Engineer: The target is a HIRAN domain-containing protein from Marseilleviridae.

Target sequence: MDKVNSLLAKKKFGKAYALLRVGDVVVIQKKGEKFPEEETEIVLSKTEGKLTTFYGSMFGYLPRDTSEILRVVGHEENAEERFGFVLE

Starting minibinder: PSIFIRPFIKDGLDYVENNVPSPKFRRRMKRTIRRILRALERGEDELVAKYARKLLSIAEEYVAEDPSDEVKEVRKKLAIFVKVLLRYVKTQ

Predicted complex (target, then binder):
């Protein structure tokens, strides 16, 4: 967690991506917003350098780049069981 | 409770506030979601499940009274909200 956050702060996104796990609870800043908002999302999958997260404000999921992650704030041990059905 | 569960509950409250124009159903749904939050904070898994099922029952009543596409979408979103809660307590 501290290691991933250090890499994110240094914009070492490739290394951060490698250390991110399914179940990591992340704070996201939306790209292209005139007024940036932070959202808490959960990593559901990692594929080909991209992330998919649970997007609670719409009760669904979104593709995300690692560069959109401000910080990791926790980890949900059972994230696939609890939230993974939204990918189906 | 997990650190994600509080933002998740807040999303549910915000959704109902913004997408349920009926004062009757909005009030009932928000109260039920607040009871879910209190039960989660106290670790009362059976109460979480009870109030989650109650919330879905309220959504079904809403569709029965107003079967518009907008209300059916509310039911759909609340069903997802409830399913997460039920899976959350099952995997505690």
């Amino acid at each position: 967690m501290d290691k991933v956050n250090s890499l994110l702060a240094k914009k070492k996104f490739g290394k951060a991506y490698a250390l991110l796990r399914v179940g990591d609870v992340v704070v996201i800043q939306k790209k292209g917003e005139k007024f940036p908002e932070e959202e808490t999302e959960i990593v559901l999958s990692k594929t080909e350098g991209k992330l998919t997260t649970f997007y609670g404000s719409m009760f669904g999921y979104l593709p995300r780049d690692t560069s959109e992650i401000l910080r990791v704030v926790g980890h949900e041990e059972n994230a696939e069981e609890r939230f993974g059905f939204v990918l189906e | 409770p997990s650190i994600f569960i509080r933002p998740f509950i807040k999303d549910g409250l915000d959704y109902v506030e913004n997408n349920v124009p009926s004062p009757k159903f909005r009030r009932r749904m928000k109260r039920t979601i607040r009871r879910i939050l209190r039960a989660l904070e106290r670790g009362e898994d059976e109460l979480v499940a009870k109030y989650a099922r109650k919330l879905l029952s309220i959504a079904e009543e809403y569709v029965a009274e107003d079967p518009s596409d907008e209300v059916k979408e509310v039911r759909k979103k609340l069903a997802i909200f409830v399913k997460v809660l039920l899976r959350y307590v099952k995997t505690q």

Analyst: All the structures and outcomes here come from computer models, and none has been checked by experiment.

Engineer: What does Asp11→Phe/Lys77→Leu/Arg87→Trp/Thr91→Asp do to the binder?

Analyst: It makes a poorer predicted binder than the start, with no reliable placement on the target. Originally, Asp11 rests against the target's Gly56 and Ser57, while Lys77, Arg87 and Thr91 hydrogen-bond to its Met58, Glu81 and Arg82, respectively. Leucine and tryptophan probably cannot reproduce the bonds of the long, basic side chains.

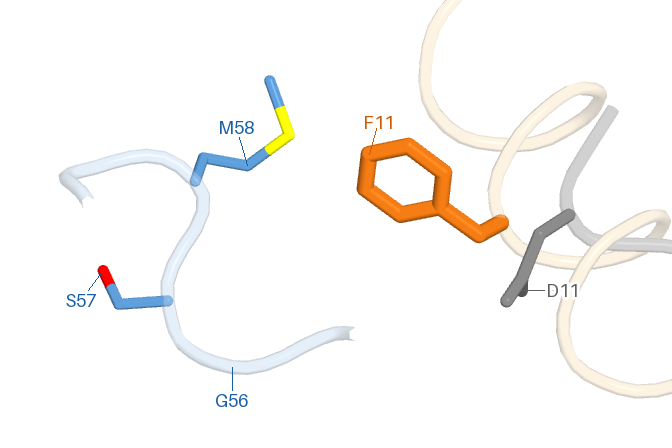
Asp11→Phe near Gly56, Ser57 and Met58, with the old side chain gray, the new one orange and target residues blue. Here and below, any dashes link polar atoms that lie close in one sampled model; only those that persist from model to model count as bonds in the text.

Engineer: And Phe8→Ile/Gly12→Val/Val84→Phe/Tyr88→Glu?

Analyst: This is also a poorer predicted binder, and its position is uncertain. In the start, Phe8 and Val84 meet an aromatic patch formed by the target's Phe54, Phe59, Phe83 and Phe85, and Tyr88 lies against its Arg82. Removing rings at 8 and 88 while enlarging 12 and 84 may spoil that fit.

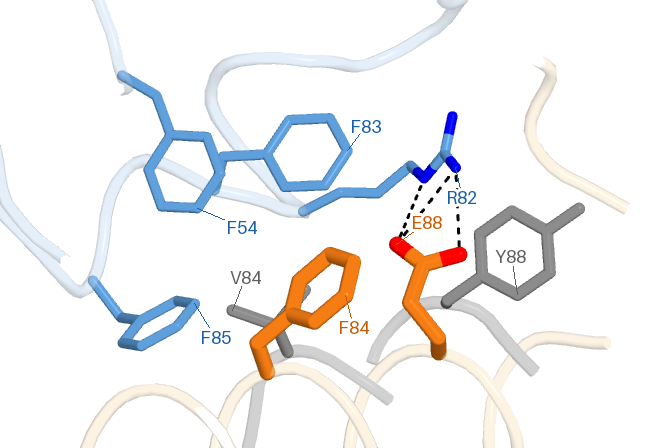
Val84→Phe/Tyr88→Glu beside target Phe54, Arg82, Phe83 and Phe85.

Engineer: How does Pro7→Arg/Phe8→Tyr fare?

Analyst: It is a far better predicted binder and becomes the current lead. Pro7 in the first helix simply leans on the target's Thr40, whereas arginine hydrogen-bonds to the backbone of both Thr40 and Tyr55. Tyr8 keeps the old contact with target Phe54, spreads along the Gly56 to Met58 loop and reaches Val86, and its own backbone bonds to that of Gly56. These directional bonds plausibly anchor the helix, though the two replacements' contributions cannot be separated.

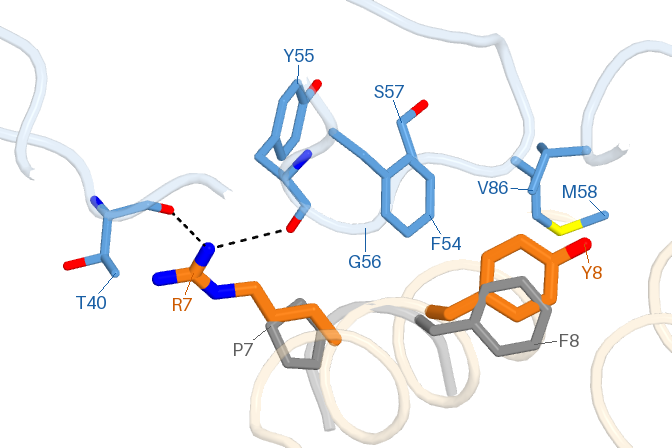
Pro7→Arg/Phe8→Tyr near target Thr40, Tyr55 and Gly56, with the old binder laid onto the new pose.

Engineer: What about Ser2→Thr/Phe4→Ile/Tyr8→Trp/Ile80→Val?

Analyst: The result is a much poorer predicted binder than the current lead, without a dependable pose. The lead's Phe4 nestles among target residues including Val25, Ile42, Phe54 and Phe83. Isoleucine is hydrophobic too, but may fill that pocket badly, while tryptophan may crowd the loop beside position 8.

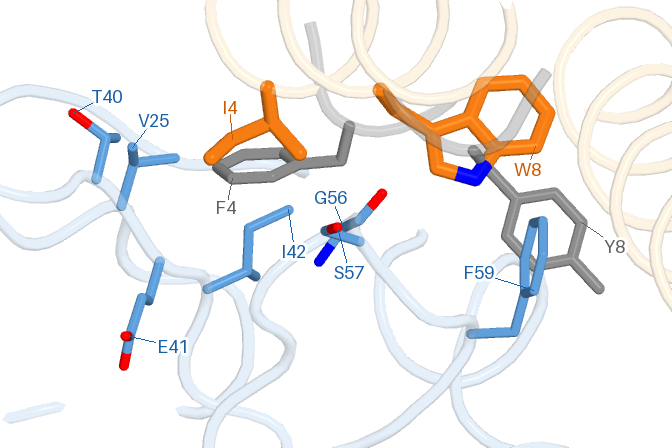
Phe4→Ile/Tyr8→Trp near target Val25, Ile42, Gly56 and Ser57.

Engineer: Where does Phe4→Asn/Tyr15→Glu/Phe81→Tyr/Arg87→Ser land?

Analyst: Well behind the lead, as a far poorer predicted binder with no settled pose. Asparagine offers a small polar group to Phe4's largely oily pocket. Glutamate likewise seems ill suited to the target's Met58 and Phe59, which Tyr15 covers in the lead.

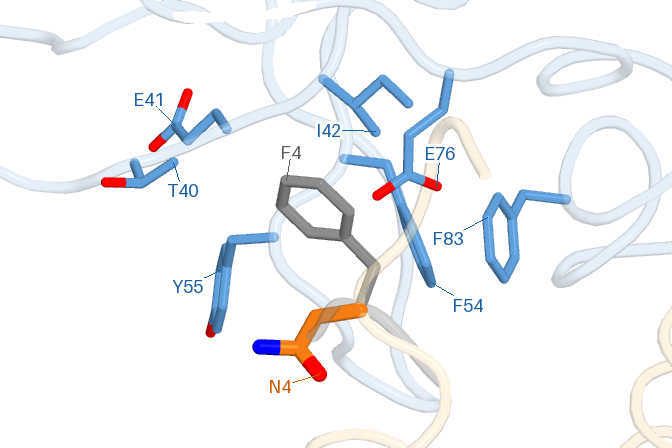
Phe4→Asn near target Ile42, Phe54 and Phe83, with the mutant laid onto the earlier design's pose.

Engineer: What happens with Asp11→Arg/Tyr88→Phe?

Analyst: The pair gives a much poorer predicted binder that cannot be placed with confidence. The lead's Asp11 hydrogen-bonds to the backbone of target Met58, and arginine may be too long for such close quarters. Position 88, against the target's Arg82 and Phe83, loses only a hydroxyl, but that could matter too.

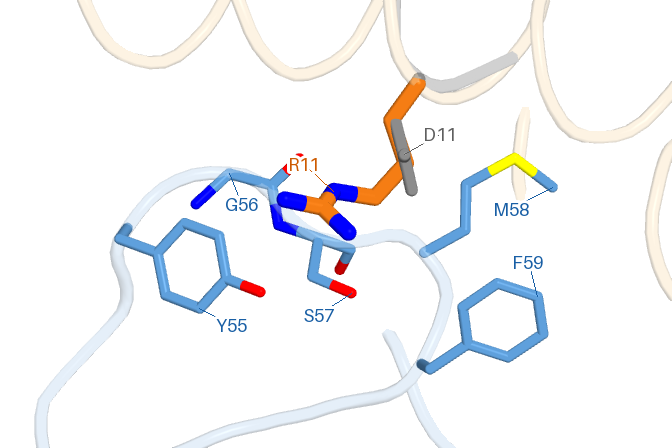
Asp11→Arg beside the target's Tyr55 to Phe59 loop, with the mutant laid onto the earlier design's pose.

Engineer: And Tyr15→Leu/Lys83→Ile/Gln92→His?

Analyst: This mutant is a far poorer predicted binder, again with an unresolved pose. It gives up the Tyr15 ring over target Met58 and Phe59, along with the Lys83 charge that pairs with target Glu88. Either loss could contribute, while Gln92 only grazes the target in the lead.

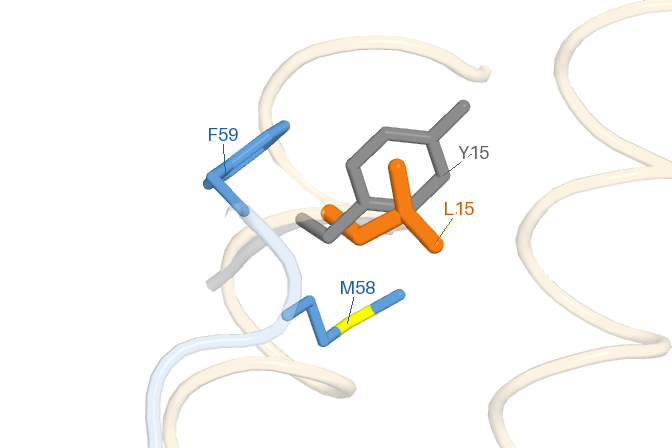
Tyr15→Leu near target Met58 and Phe59, with the mutant laid onto the earlier design's pose.

Engineer: What comes of Asp11→Ser/Ile33→Leu/Val84→Asn/Lys90→Ala?

Analyst: A better predicted binder, so all four replacements enter the current lead. Ser11 keeps the bond to the target's Met58 backbone. Where Val84 in the fourth helix only touches target Val86, asparagine hydrogen-bonds to its backbone and lies against Phe85. That added bond may help, as may a new one from Arg7 to target Thr40, although the salt bridge to Glu88 disappears. Positions 33 and 90 make no lasting target contact.

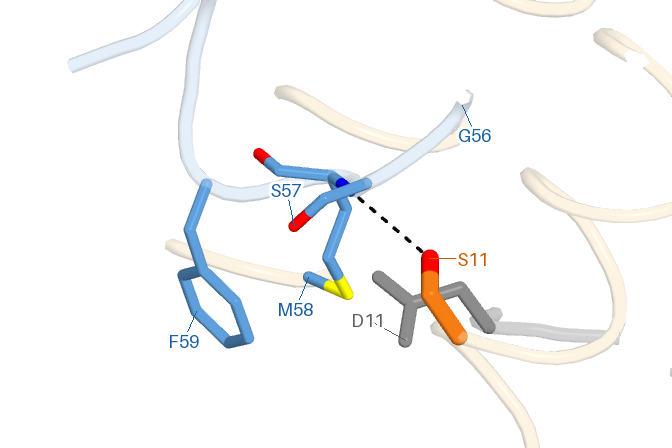
Asp11→Ser beside target Gly56, Ser57, Met58 and Phe59.

Engineer: How about Phe4→Leu/Arg7→Lys?

Analyst: Conservative as they look, they yield a much poorer predicted binder with no trustworthy pose. Leucine lacks the flat ring that fills the Phe4 pocket. Lysine keeps the charge, but its single amino group probably cannot bridge target Thr40 and Tyr55 as arginine's broad guanidinium does.

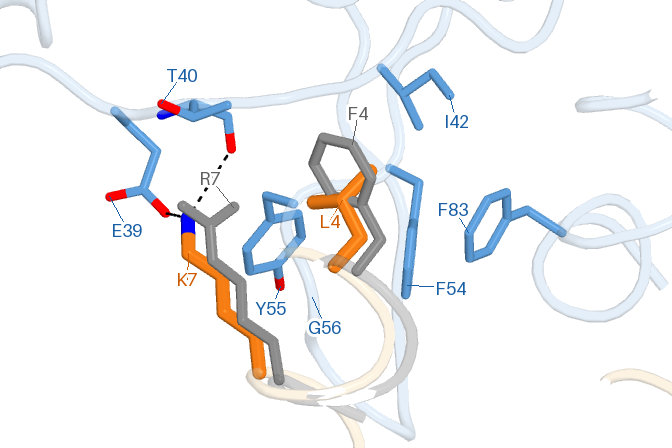
Phe4→Leu/Arg7→Lys near target Thr40, Ile42, Phe54 and Tyr55.

Engineer: And Phe4→Arg/Arg7→Phe/Gln92→Leu?

Analyst: That is a far poorer predicted binder too, with no clear placement. The exchange puts a charge where the lead fills a hydrophobic pocket, and a nonpolar ring where it donates hydrogen bonds, both likely mismatches. Leucine also cannot make Gln92's bond to target Arg82.

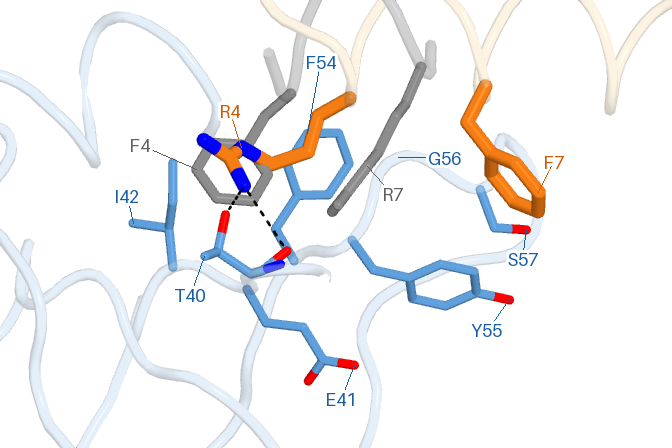
Phe4→Arg/Arg7→Phe near target Thr40, Ile42, Phe54 and Tyr55.

Engineer: What does Tyr8→Lys/Asn84→Leu give?

Analyst: A much poorer predicted binder, whose pose stays uncertain. The lead's Tyr8 lies between the target's Gly56 loop and Phe85, a space that flexible lysine may fill less well. Leucine is close to asparagine in size, but lacks the amide for bonding to target Val86.

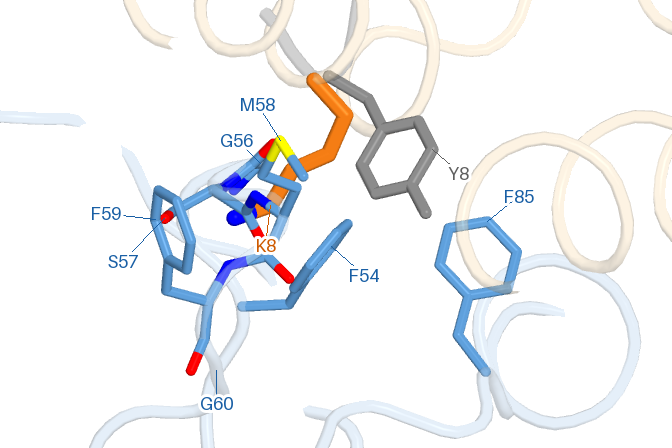
Tyr8→Lys near target Gly56, Met58 and Phe85, with the mutant laid onto the earlier design's pose.

Engineer: What is the outcome for Tyr8→Arg/Ser11→Trp/Lys77→Leu/Thr91→His?

Analyst: The mutant is a poorer predicted binder. Arg8 retains the backbone bond to target Gly56 and adds a bond to Tyr61, but loses tyrosine's contacts with Met58 and Phe85. Trp11 covers the target's Ser57 to Phe59 without serine's hydrogen bond, and Tyr15 loses its hold on that loop. His91 gains contact with target Glu81 and Arg82, while Leu77 stays marginal. The gains apparently fail to offset the losses.

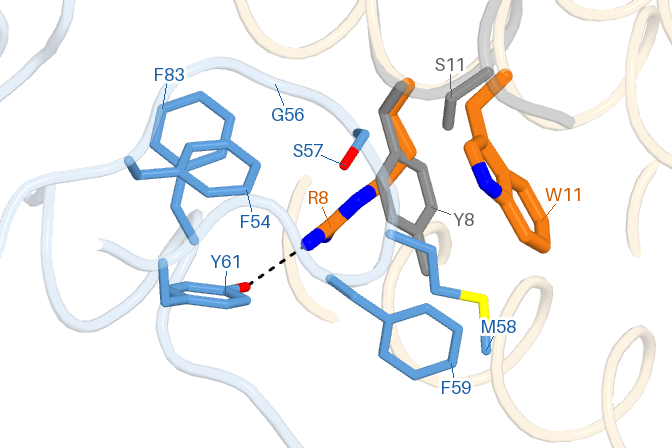
Tyr8→Arg/Ser11→Trp near target Gly56, Met58, Phe59 and Tyr61.

Engineer: And Ile80→Val/Asn84→Leu/Arg87→Glu?

Analyst: Here we get a far poorer predicted binder. Leu84 touches target Phe83 instead of bonding to Val86. Glu87 rests on target Phe85, without Arg87's bonds to the backbone of Glu81 and Gly84, and Val80 drops an already faint contact. This stretch of target seems to favor hydrogen-bond donors over simple contact.

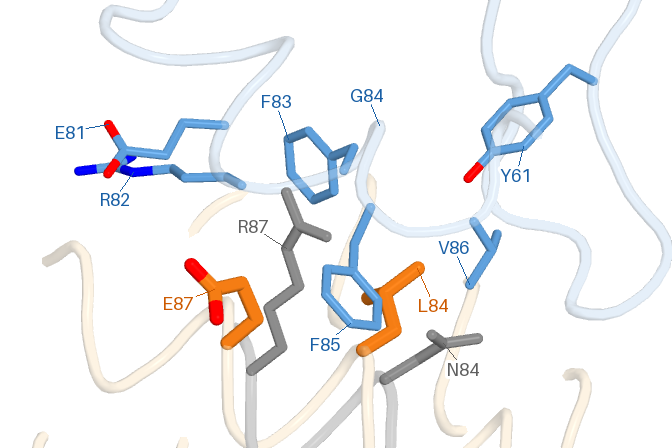
Asn84→Leu/Arg87→Glu beside the target's Glu81 to Val86 stretch.

Engineer: How does Asn84→Ser/Tyr88→Trp/Gln92→Arg compare?

Analyst: It is a much poorer predicted binder than the lead. Serine is polar but seemingly too short, only brushing target Phe85 and Val86. Trp88 still meets target Arg82, but loses tyrosine's hydrogen bond there and its contacts with Phe83 and Phe85. Arg92 also forfeits glutamine's bond to Arg82.

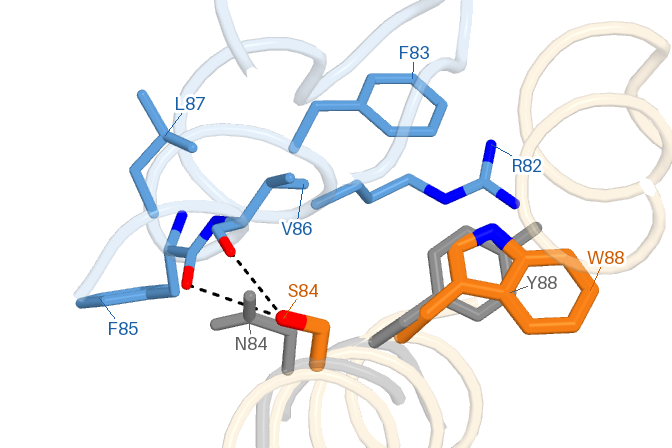
Asn84→Ser/Tyr88→Trp near target Arg82, Phe83, Phe85 and Val86.

Engineer: What about Phe4→Leu/Leu47→Lys/Asp69→Pro/Asn84→Tyr?

Analyst: They make a far poorer predicted binder, lacking a reliable pose. Both the Phe4 ring and the Asn84 amide are gone. Binder positions 47 and 69 have no persistent target contact in the lead, so any effect there would presumably act through the fold.

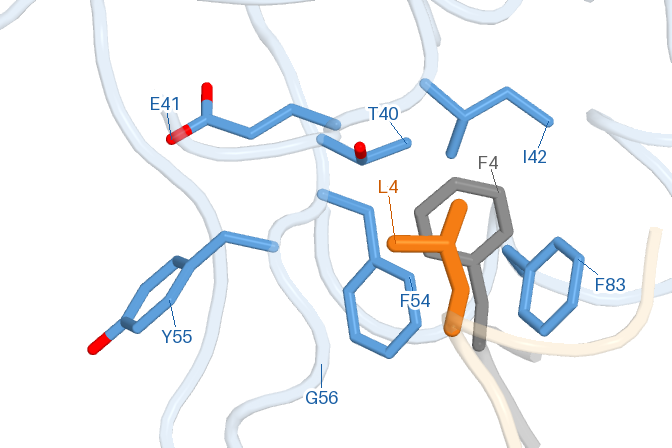
Phe4→Leu among target Thr40, Ile42, Phe54 and Phe83.

Engineer: And Gly12→Asn/Val82→Ala/Thr91→Tyr?

Analyst: This one is a better predicted binder and takes over as the current lead. Gly12 and Thr91 only skim the target, whereas Asn12 settles against its Met58 and Tyr91 against its Glu81 and Arg82. Ser11 also gains packing with Met58. Filling out both edges of the interface may explain the gain, though no replacement is tested alone. Ala82 is carried along without a lasting target contact.

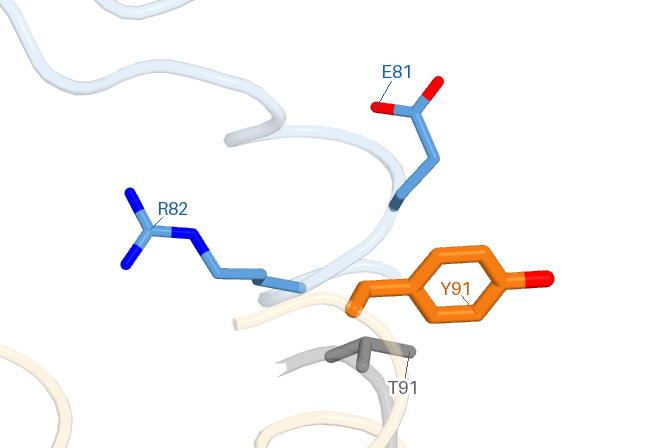
Thr91→Tyr beside target Glu81 and Arg82.

Engineer: What follows from Arg7→Trp/Ser11→Ile/Asn12→Gln/Arg87→Ile?

Analyst: A much poorer predicted binder, with no convincing placement. The lead's Arg7, Ser11 and Arg87 all hydrogen-bond to target backbone, and bulky hydrophobic side chains are unlikely substitutes. Any effect of lengthening position 12 is hidden among those changes.

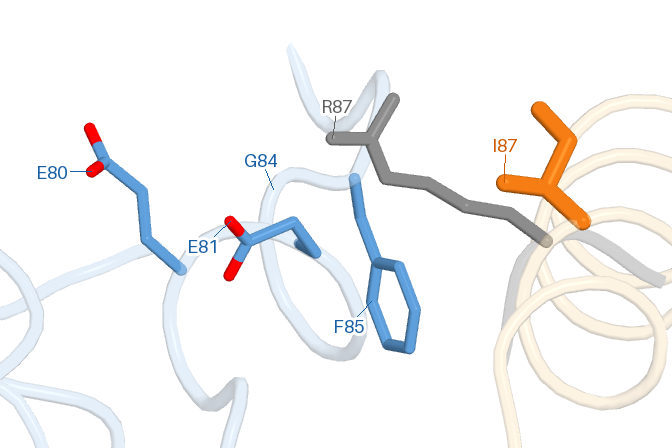
Arg87→Ile near target Glu81, Gly84 and Phe85, with the mutant laid onto the earlier design's pose.

Engineer: How does Arg7→Leu/Asn84→Val/Tyr91→Phe do?

Analyst: It comes out as a far poorer predicted binder, and its pose is unclear. Phenylalanine preserves the ring at 91, so the likelier cause is losing the polar groups at 7 and 84, which tie the lead to target Thr40, Tyr55 and Val86.

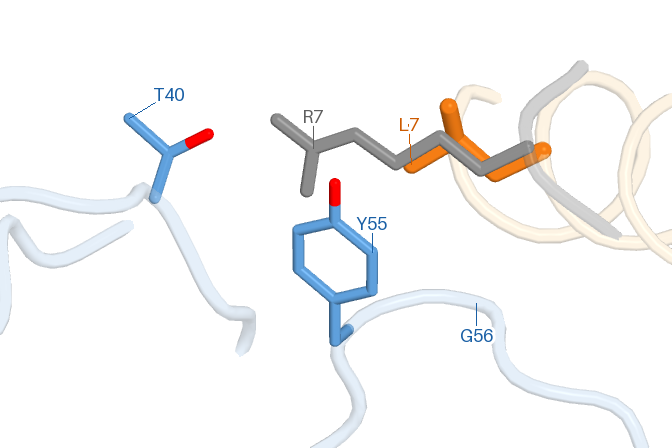
Arg7→Leu near target Thr40, Tyr55 and Gly56, with the mutant laid onto the earlier design's pose.

Engineer: And Asn12→Leu/Asn84→Ile?

Analyst: This is a much poorer predicted binder. Leu12 loses contact with target Met58, while Ile84 nestles against Phe54, Phe83 and Phe85 without the bond to Val86. The binder shifts, and its Phe4 comes away from target Tyr55 and Glu76. Extra hydrophobic contact seems not to replace a bond that helps set the position.

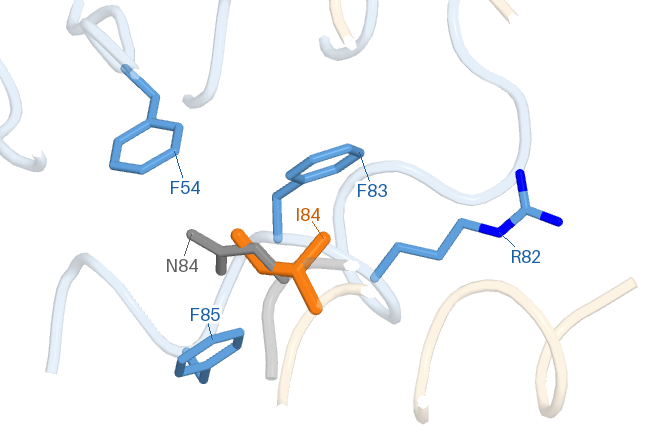
Asn84→Ile near target Phe54, Phe83 and Phe85, with the old binder laid onto the new pose.

Engineer: Which design is best overall?

Analyst: The current lead, a far better predicted binder than the start, with a confidently modelled interface. It carries Pro7→Arg/Phe8→Tyr/Asp11→Ser/Gly12→Asn/Ile33→Leu/Val82→Ala/Val84→Asn/Lys90→Ala/Thr91→Tyr.

Its sequence: PSIFIRRYIKSNLDYVENNVPSPKFRRRMKRTLRRILRALERGEDELVAKYARKLLSIAEEYVAEDPSDEVKEVRKKLAIFAKNLLRYVAYQ

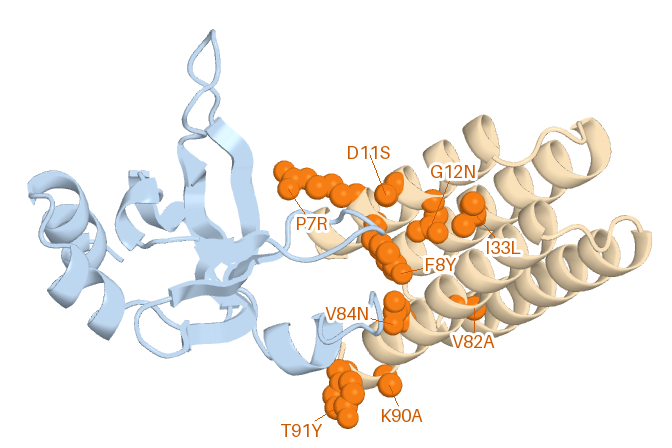
The whole final complex, with the target pale blue, the binder pale orange and side chains that differ from the start as orange spheres.

Engineer: What does this target want from a binder?

Analyst: The predictions favor aromatic packing held in place by hydrogen bonds to the target's backbone. On the binder's first helix, that means Phe4 in the hydrophobic pocket, Arg7 bridging target Thr40 and Tyr55, Tyr8 along the Gly56 loop, and compact, polar Ser11 and Asn12 beside Met58, with Tyr15 nearby. On the fourth helix, they favor Asn84 bonding to target Val86, Arg87 bonding to Glu81 and Gly84, and tyrosines at 88 and 91 against Arg82.

They disfavor losing the ring at 4, adding bulk at 11, and replacing Arg7, Asn84 or Arg87, even with a similar side chain or a hydrophobic one that finds new contacts. Since every mutant combines replacements, these preferences are inferred from recurring patterns and modelled contacts.